A nanobody against a Casjensviridae helix-turn-helix protein

A methionine begins the target chain, lying in a loop beside the helices that make up most of the binding site. The target is a helix-turn-helix DNA binding domain protein from unclassified Casjensviridae, possibly a single domain of it, and the binder is a nanobody. All structures and binding effects described here are computed, and none is measured.

Target sequence: MEYWVRHRVQNHSIRAIARSEGVQPSTIMRRIRHVERARIDPTFSTAVDAMILSTRQQMNLKHEATA

Starting nanobody: QVQLVESGGGLVQPGGSLRLSCAASGSFFSFLAHGWYRQAPGKQRELVAHIDSYGRTNYADSVKGRFTISRDNAKNTVYLQMNSLKPEDTAVYYCNEAFVGLTPGGRRLYTNYDSWGQGTQVTVSS

The predicted pose of the binder on its target:
Amino acid sequence: MEYWVRHRVQNHSIRAIARSEGVQPSTIMRRIRHVERARIDPTFSTAVDAMILSTRQQMNLKHEATA
Amino acid sequence: QVQLVESGGGLVQPGGSLRLSCAASGSFFSFLAHGWYRQAPGKQRELVAHIDSYGRTNYADSVKGRFTISRDNAKNTVYLQMNSLKPEDTAVYYCNEAFVGLTPGGRRLYTNYDSWGQGTQVTVSS
Repeated sequence: MEYWVRHRVQNHSIRAIARSEGVQPSTIMRRIRHVERARIDPTFSTAVDAMILSTRQQMNLKHEATA
Repeated sequence: QVQLVESGGGLVQPGGSLRLSCAASGSFFSFLAHGWYRQAPGKQRELVAHIDSYGRTNYADSVKGRFTISRDNAKNTVYLQMNSLKPEDTAVYYCNEAFVGLTPGGRRLYTNYDSWGQGTQVTVSS
């Protein structure tokens, strides 16, 4: 899940994620595809979208509090 | 709603072992991160062990080398193997299931979308 969030939500490139994790880009791609295949299930996709929204709101609140 | 049920707590002598289990009811177990936390009376809840969705583990310094977190995706169950138990390990142990997020510095954080069990008591006493 983490690599998918970094790529699709935080807009990090697959190569940048691979460099930071010390793994091959193909490993990052395979993990991302696994999540995307699972998101075909509407129940899972809705749960992931709710988590993304909650994560963004919490990060925005923390940023505003410290800025 | 995901439900988490801890089991395996009890009374044990110093130097003994226990294995805690946490059964999850959700359909997305293998995509989530799991953790064991503990809370002693009058203290704040603290992280004991964590396993991310890729199987990477992290431990509190006080339990490193003695405790092992693991999981069985087929059974939707997370385990904590606790060896060489000490009186200081006495606490209520809680299971957690969450999505894993990142800070701006790239460190992993639990998200606000998470679930907790009711806890299981572990008592280490002679």

Numbering runs sequentially along each chain and follows no antibody scheme. Every mutation is in the nanobody, and each variant is built on and compared with the best design so far.

The thing to know about p.Arg56Lys is that it leaves the predicted interaction about the same. In CDR2, arginine forms salt bridges with the target's Glu2 and Glu21 and a hydrogen bond to its Tyr3. Lysine keeps the charge but holds no lasting contact, which suggests that these bonds contribute little overall. Arginine stays.

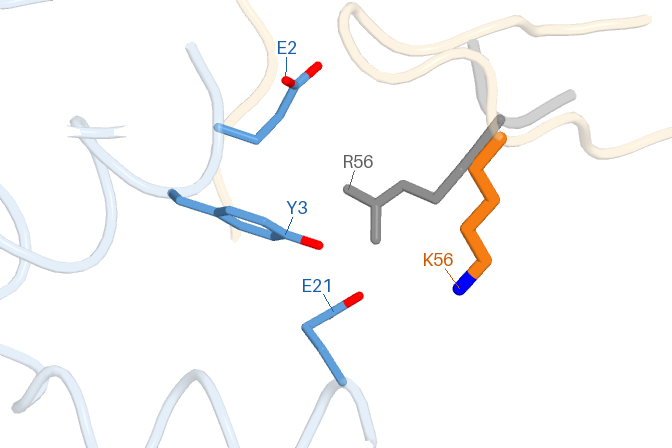
p.Arg56Lys beside target Glu2, Tyr3 and Glu21, with the old side chain gray, the new one orange and target residues blue. Each close-up shows one of several predicted models, with close polar atoms joined by dashes; the text goes by what most predictions agree on, which may be fewer bonds.

Given p.Phe28Tyr, p.Phe31Ser and p.Tyr54Val, predicted binding drops. The two CDR1 phenylalanines share the target's Phe44, while Tyr54 in CDR2 hydrogen-bonds to the backbone of the target's first residues and leans on its Arg31. The variant has no reliable modelled placement, and the three mutations cannot be judged separately.

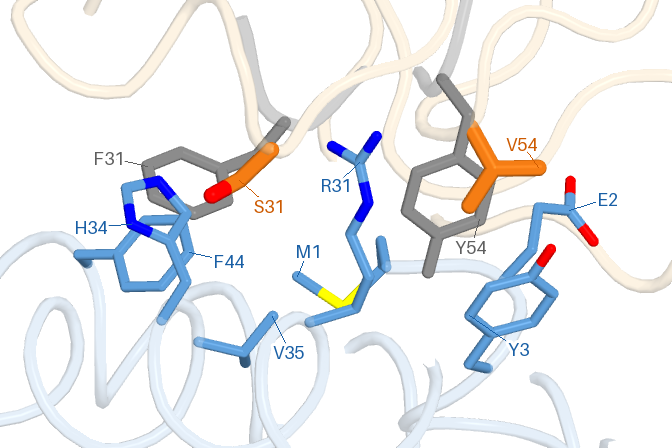
p.Tyr54Val and p.Phe31Ser with target Met1, Tyr3, Arg31 and Phe44.

On its own, p.Phe31Gly appears to compromise binding in the model. The ring lies against the target's Met1, His34, Val35, Ala38 and Phe44, a largely nonpolar patch. Glycine has no side chain to cover it, a likely reason why no convincing complex emerges.

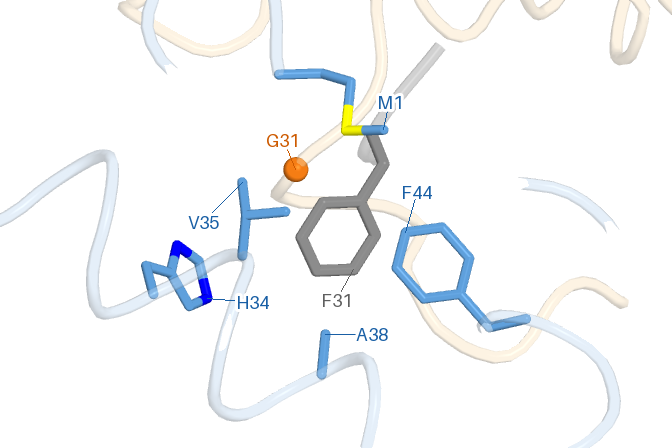
p.Phe31Gly with target Met1, His34, Val35, Ala38 and Phe44.

Together, p.Asp52Asn, p.Ser53Asp and p.Arg56Lys leave the computed interaction roughly unchanged. Asn52 replaces a like-charge encounter with the target's Glu2 by a hydrogen bond, Asp53 still bonds to the target's Met1 backbone, and Lys56 bridges only to its Glu21. Gains and losses may cancel, and the starting design remains in place.

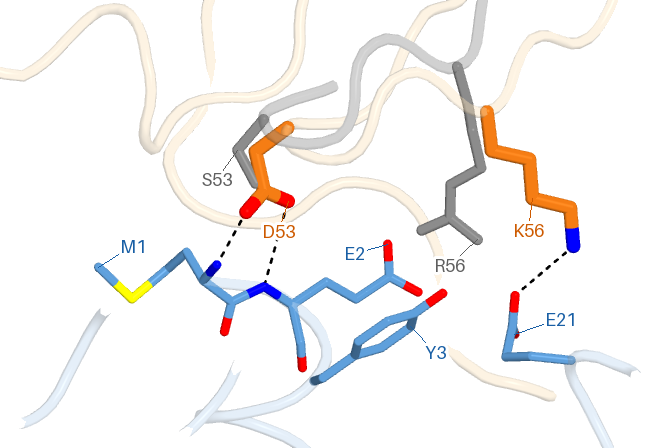
p.Arg56Lys and p.Ser53Asp with target Met1, Glu2, Tyr3 and Glu21.

With p.Phe99Gln, expected binding falls. This CDR3 phenylalanine rests on the target's Met1, Ala47, Val48 and Met51, which offer a polar amide few partners. The model no longer places the nanobody with confidence, suggesting that the ring is an anchor.

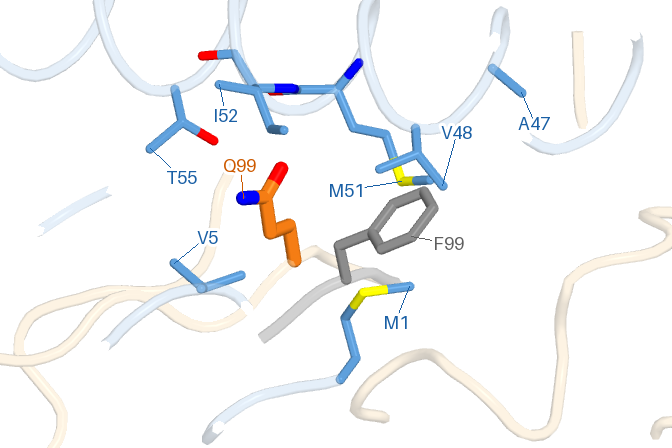
p.Phe99Gln with target Met1, Ala47, Val48 and Met51.

The combination of p.Phe31Tyr, p.Tyr54Phe and p.Arg56Tyr appears to compromise predicted binding severely. It adds a hydroxyl at the nonpolar patch, removes one near the target's first residues and gives up the salt bridges of Arg56. Without a dependable structure, the cause remains open.

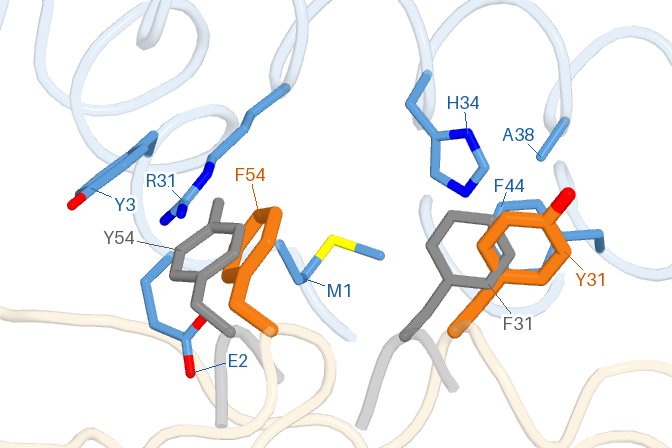
p.Phe31Tyr and p.Tyr54Phe with target Met1, Tyr3, Arg31, His34 and Phe44.

Introducing p.Phe28Ile, p.Tyr54Trp and p.Leu102Val greatly weakens the predicted interaction. The original residues touch the target's Phe44, Tyr3 and Arg6, respectively. All the replacements are hydrophobic but differently shaped, so fit may matter, although the complex is too uncertain to show how.

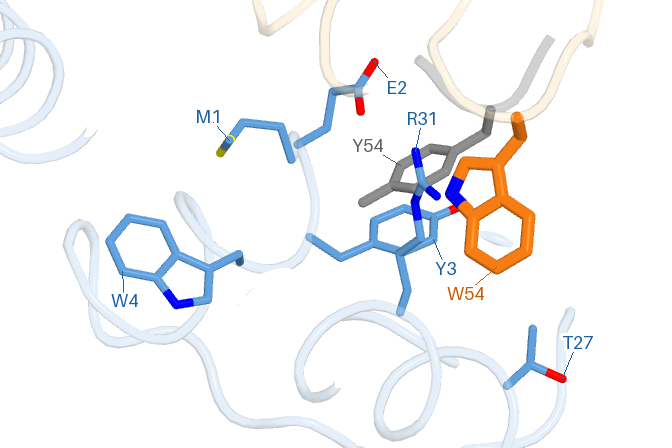
p.Tyr54Trp with target Met1, Glu2, Tyr3 and Arg31.

Given p.Asp52Ile, p.Pro104Lys and p.Asn112Gly, modelled binding rises. Ile52 lies against the target's Glu2 and Tyr3 without charge repulsion. Where proline had no lasting contact, Lys104 meets the target's Glu21 and makes a backbone hydrogen bond to it. Gly112 gives up the asparagine's bond to the target's Gln58, while Ser53 and Gly101 gain bonds to its Glu2. No mutation can take sole credit, and all three enter the best design so far.

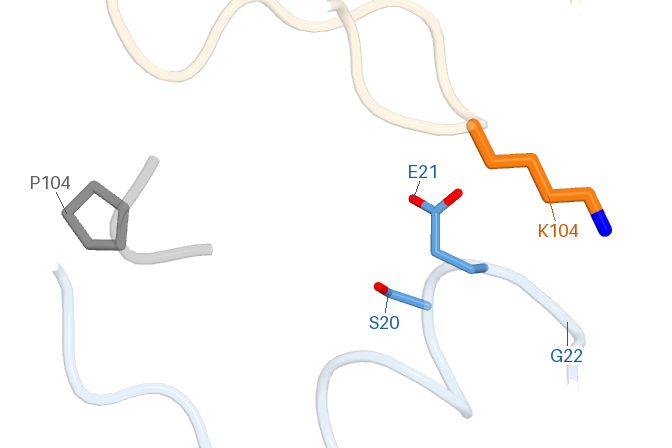
p.Pro104Lys near target Ser20, Glu21 and Gly22, with the old binder overlaid on the new pose.

In the model, p.Phe31Trp, p.Lys104Tyr and p.Tyr110Gln together appear neutral. Trp31 covers the same patch as phenylalanine and also reaches the target's Met1, so a larger ring seems to fit. Tyr104 touches the target's Ser20 instead of Glu21, and Gln110 loses the tyrosine's hydrogen bond to the target's Ser54. None is kept.

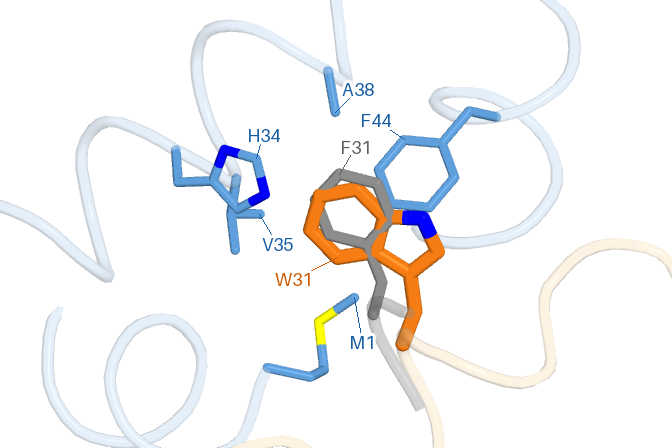
p.Phe31Trp with target Met1, His34, Val35, Ala38 and Phe44.

The set p.Leu32Trp, p.Ile52Asp and p.Gly101Thr strengthens the predicted interaction. Leu32 in CDR1 had no stable contact, whereas tryptophan spans the target's Met1, Phe44, Ala47, Val48 and Met51, and the nanobody shifts. Thr101 touches the target's Gln10 in place of glycine's backbone bond to Glu2, and Asp52 restores the like-charge encounter. The added nonpolar burial is a plausible explanation, though it is not tested alone. All three mutations are carried forward.

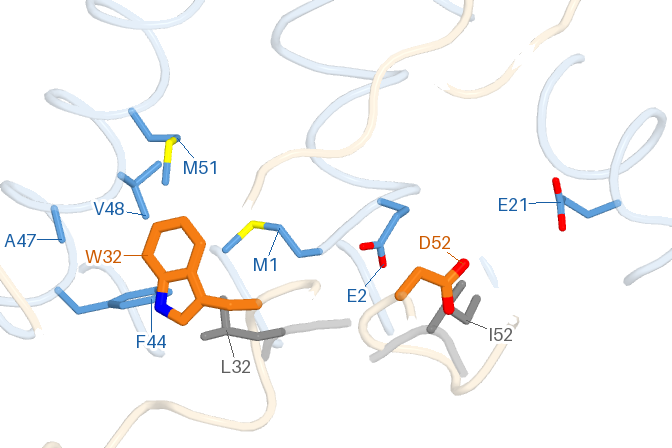
p.Leu32Trp and p.Ile52Asp with target Met1, Glu2, Phe44, Val48 and Met51.

With p.Thr111Val, computed binding drops. Valine has nearly the shape of threonine and still touches the target's Thr55 and Gln58, but the nanobody's Gly112 and Asp114 lose their hydrogen bonds to that glutamine. The hydroxyl may help seat this part of CDR3 on a polar surface.

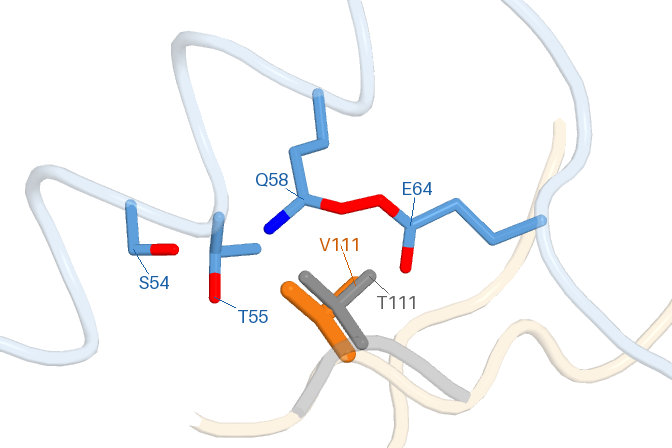
p.Thr111Val with target Ser54, Thr55 and Gln58.

By itself, p.Ala98Gly appears to boost modelled binding. Both residues only graze the target's Met51, so direct contact does not explain the result. The nanobody's Tyr113 newly reaches the target's Ala50 and Ser54, although some contacts elsewhere go, including the Asp114 bond to target Gln58. Glycine may let CDR3 settle differently, and it joins the best design so far.

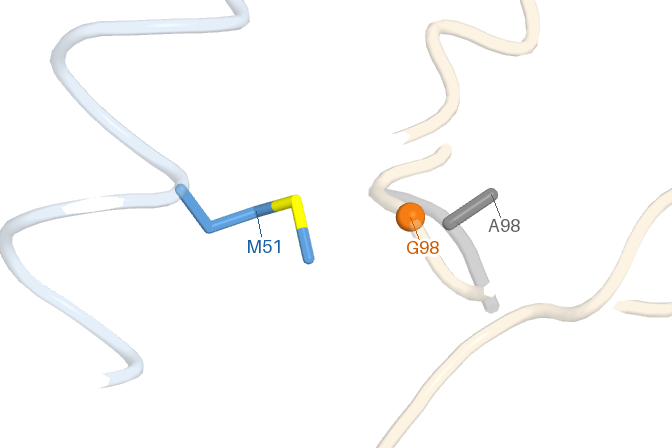
p.Ala98Gly beside target Met51.

Combining p.Asp52Arg, p.Thr101Val and p.Gly112Asp weakens the predicted interaction. Arg52 trades repulsion for salt bridges with the target's Glu2 and Glu21, Val101 additionally reaches its Thr55 and Met59, and Asp112 adds a backbone bond to its Ser54. The nanobody's Phe31 and Tyr113 lose some contact, but the contacts do not clearly account for the decline.

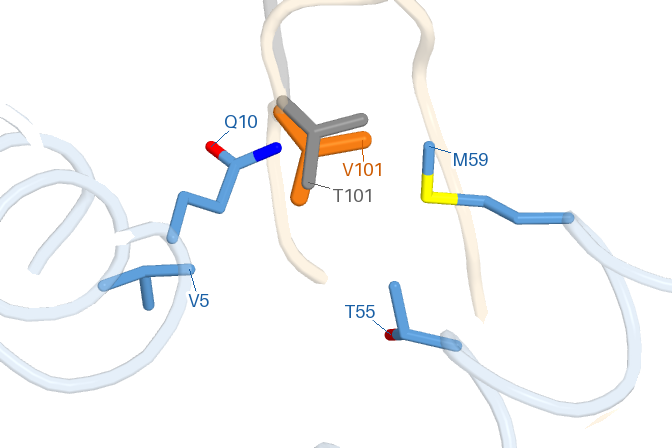
p.Thr101Val with target Val5, Gln10, Thr55 and Met59.

Given p.Tyr54Ala, p.Gly98Asn and p.Val100Lys, expected binding plunges, and no trustworthy complex forms. Alanine removes the ring that lay against the target's Tyr3 and Arg31. The other mutations put larger polar side chains on both sides of the nanobody's Phe99, where they might disturb its seating.

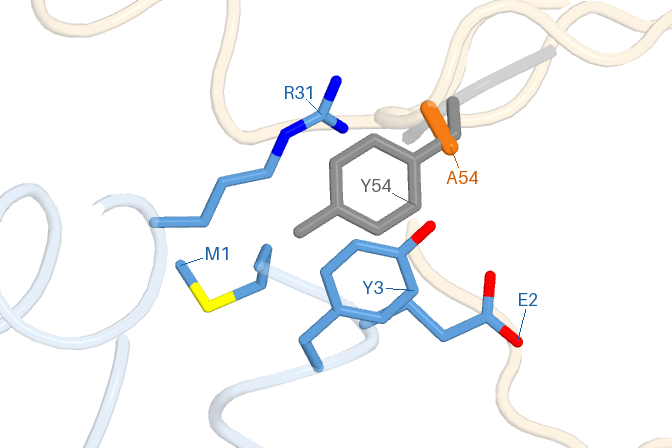
p.Tyr54Ala with target Met1, Glu2, Tyr3 and Arg31.

According to the model, p.Ser53Phe, p.Tyr54Ala and p.Tyr113Arg compromise binding. Phe53 takes over the tyrosine's contacts with the target's Glu2, Tyr3 and Arg31, but the hydrogen bonds from both CDR2 positions vanish. Arg113 keeps the target's Met51 while losing Ala50 and Ser54. A neighboring ring seems insufficient to make up for these losses.

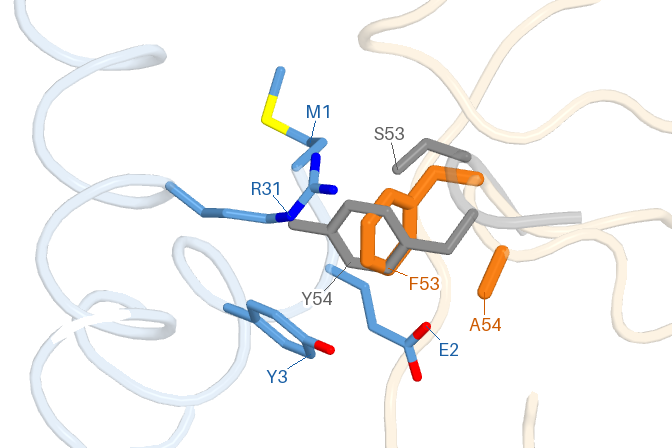
p.Ser53Phe and p.Tyr54Ala with target Met1, Glu2, Tyr3 and Arg31.

Together, p.Tyr54Phe, p.Phe99Leu and p.Arg108Ser sharply weaken the computed interaction. The nanobody moves, and Phe54 loses hold of the target. Phe99 had been touching the target's Met1, Val5, Met51, Ile52 and Thr55, of which leucine retains only Ile52. Ser108 merely brushes the far end of the target chain, where arginine had no lasting contact.

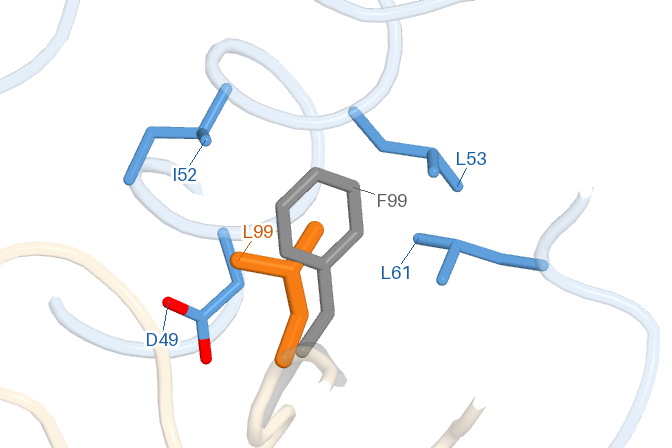
p.Phe99Leu near target Asp49, Ile52, Leu53 and Leu61, with the old binder overlaid on the new pose.

With p.Val100Tyr, p.Thr101Ile and p.Leu102Phe, predicted binding declines. Tyr100 leans on the target's Glu2, which valine only grazed, and Ile101 leaves the target's Gln10 for Thr55 and Gln58. Phe102 keeps the leucine's contacts with target Arg6 and Gln10. The extra bulk may displace the nanobody's Phe99, which loses the target's Met1.

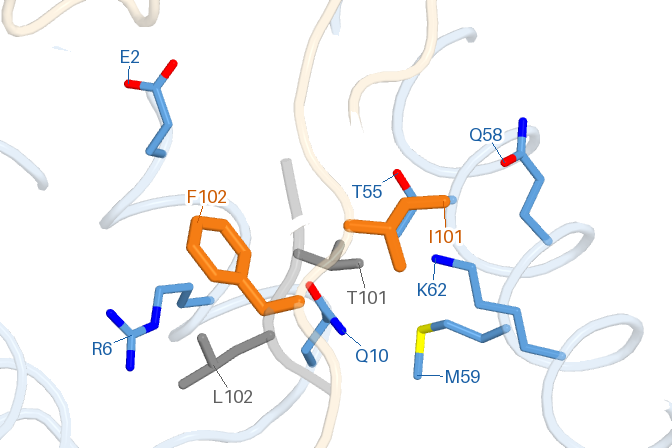
p.Thr101Ile and p.Leu102Phe with target Arg6, Gln10, Thr55 and Gln58.

The group p.Tyr54Phe, p.Phe99Gln and p.Thr111Arg appears to compromise modelled binding heavily. Phe54 keeps the ring contacts but lacks the hydrogen bond to the target's Met1 backbone, and Gln99 loses the target's Met51, Ile52 and Thr55. Arg111 bonds to target Gln58 instead of Thr55 and brings positive charge near target Lys62. The result agrees with the earlier cost of glutamine at 99, though each mutation may contribute.

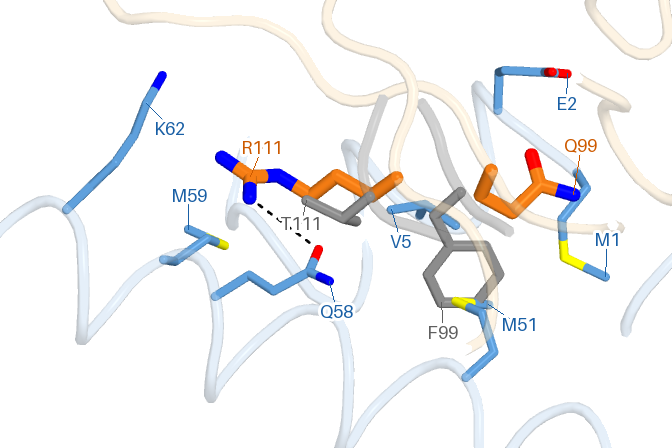
p.Phe99Gln and p.Thr111Arg with target Met1, Val5, Met51, Gln58 and Lys62.

Introducing p.Ser53Tyr, p.Leu102Asp and p.Tyr113Arg greatly weakens the predicted interaction. Tyr53 touches the target's Met1 and Glu2 without the serine's hydrogen bonds, and Arg113 again retains only the target's Met51. Asp102 keeps the backbone bond to target Gln10 but loses the leucine's contact with target Arg6, forming no salt bridge despite the opposite charge.

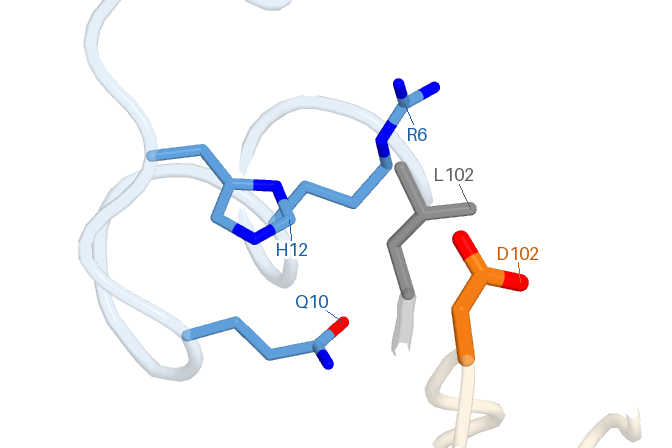
p.Leu102Asp with target Arg6, Gln10 and His12.

The best design overall is the variant that introduced p.Ala98Gly. It also carries p.Leu32Trp, p.Gly101Thr, p.Pro104Lys and p.Asn112Gly, with position 52 back to aspartate. Its interface is modelled with confidence, and its predicted binding is far better than that of the starting nanobody.

Final nanobody: QVQLVESGGGLVQPGGSLRLSCAASGSFFSFWAHGWYRQAPGKQRELVAHIDSYGRTNYADSVKGRFTISRDNAKNTVYLQMNSLKPEDTAVYYCNEGFVTLTKGGRRLYTGYDSWGQGTQVTVSS

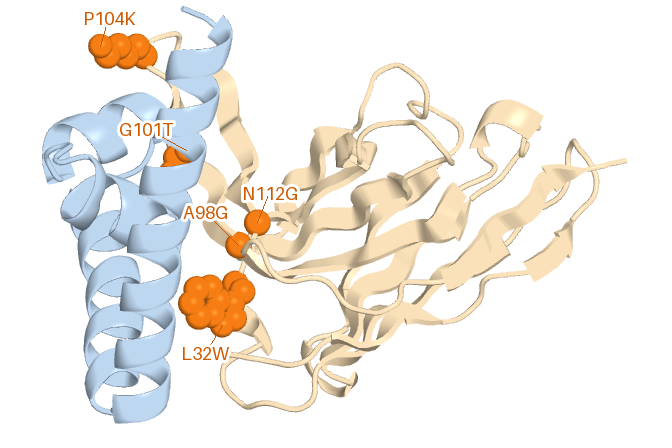
The whole final complex, with the target pale blue, the binder pale orange and side chains that differ from the start as orange spheres.

For this target, the predictions favor aromatic cover over the nonpolar surface formed by its Met1, Val35, Ala38, Phe44, Ala47, Val48 and Met51. The nanobody supplies this through Phe28, Phe31, Trp32, Phe99 and Tyr113. The evidence is most direct at 31 and 99, where glycine and glutamine, respectively, each lower predicted binding alone. Tryptophan seems tolerated at 31.

Around that core, the predictions favor Ser53 and Tyr54 hydrogen-bonding to the start of the target chain, and Leu102 against its Arg6. Every variant replacing Tyr54 fares worse, though always alongside other mutations. In CDR3 they also favor glycine at 98 and threonine at 111, beside the target's polar Thr55 and Gln58. They argue against stripping the core rings, adding bulk across positions 100 to 102, or counting on salt bridges to the target's Glu2 and Glu21, which can be lost without a predicted penalty and added without an overall gain.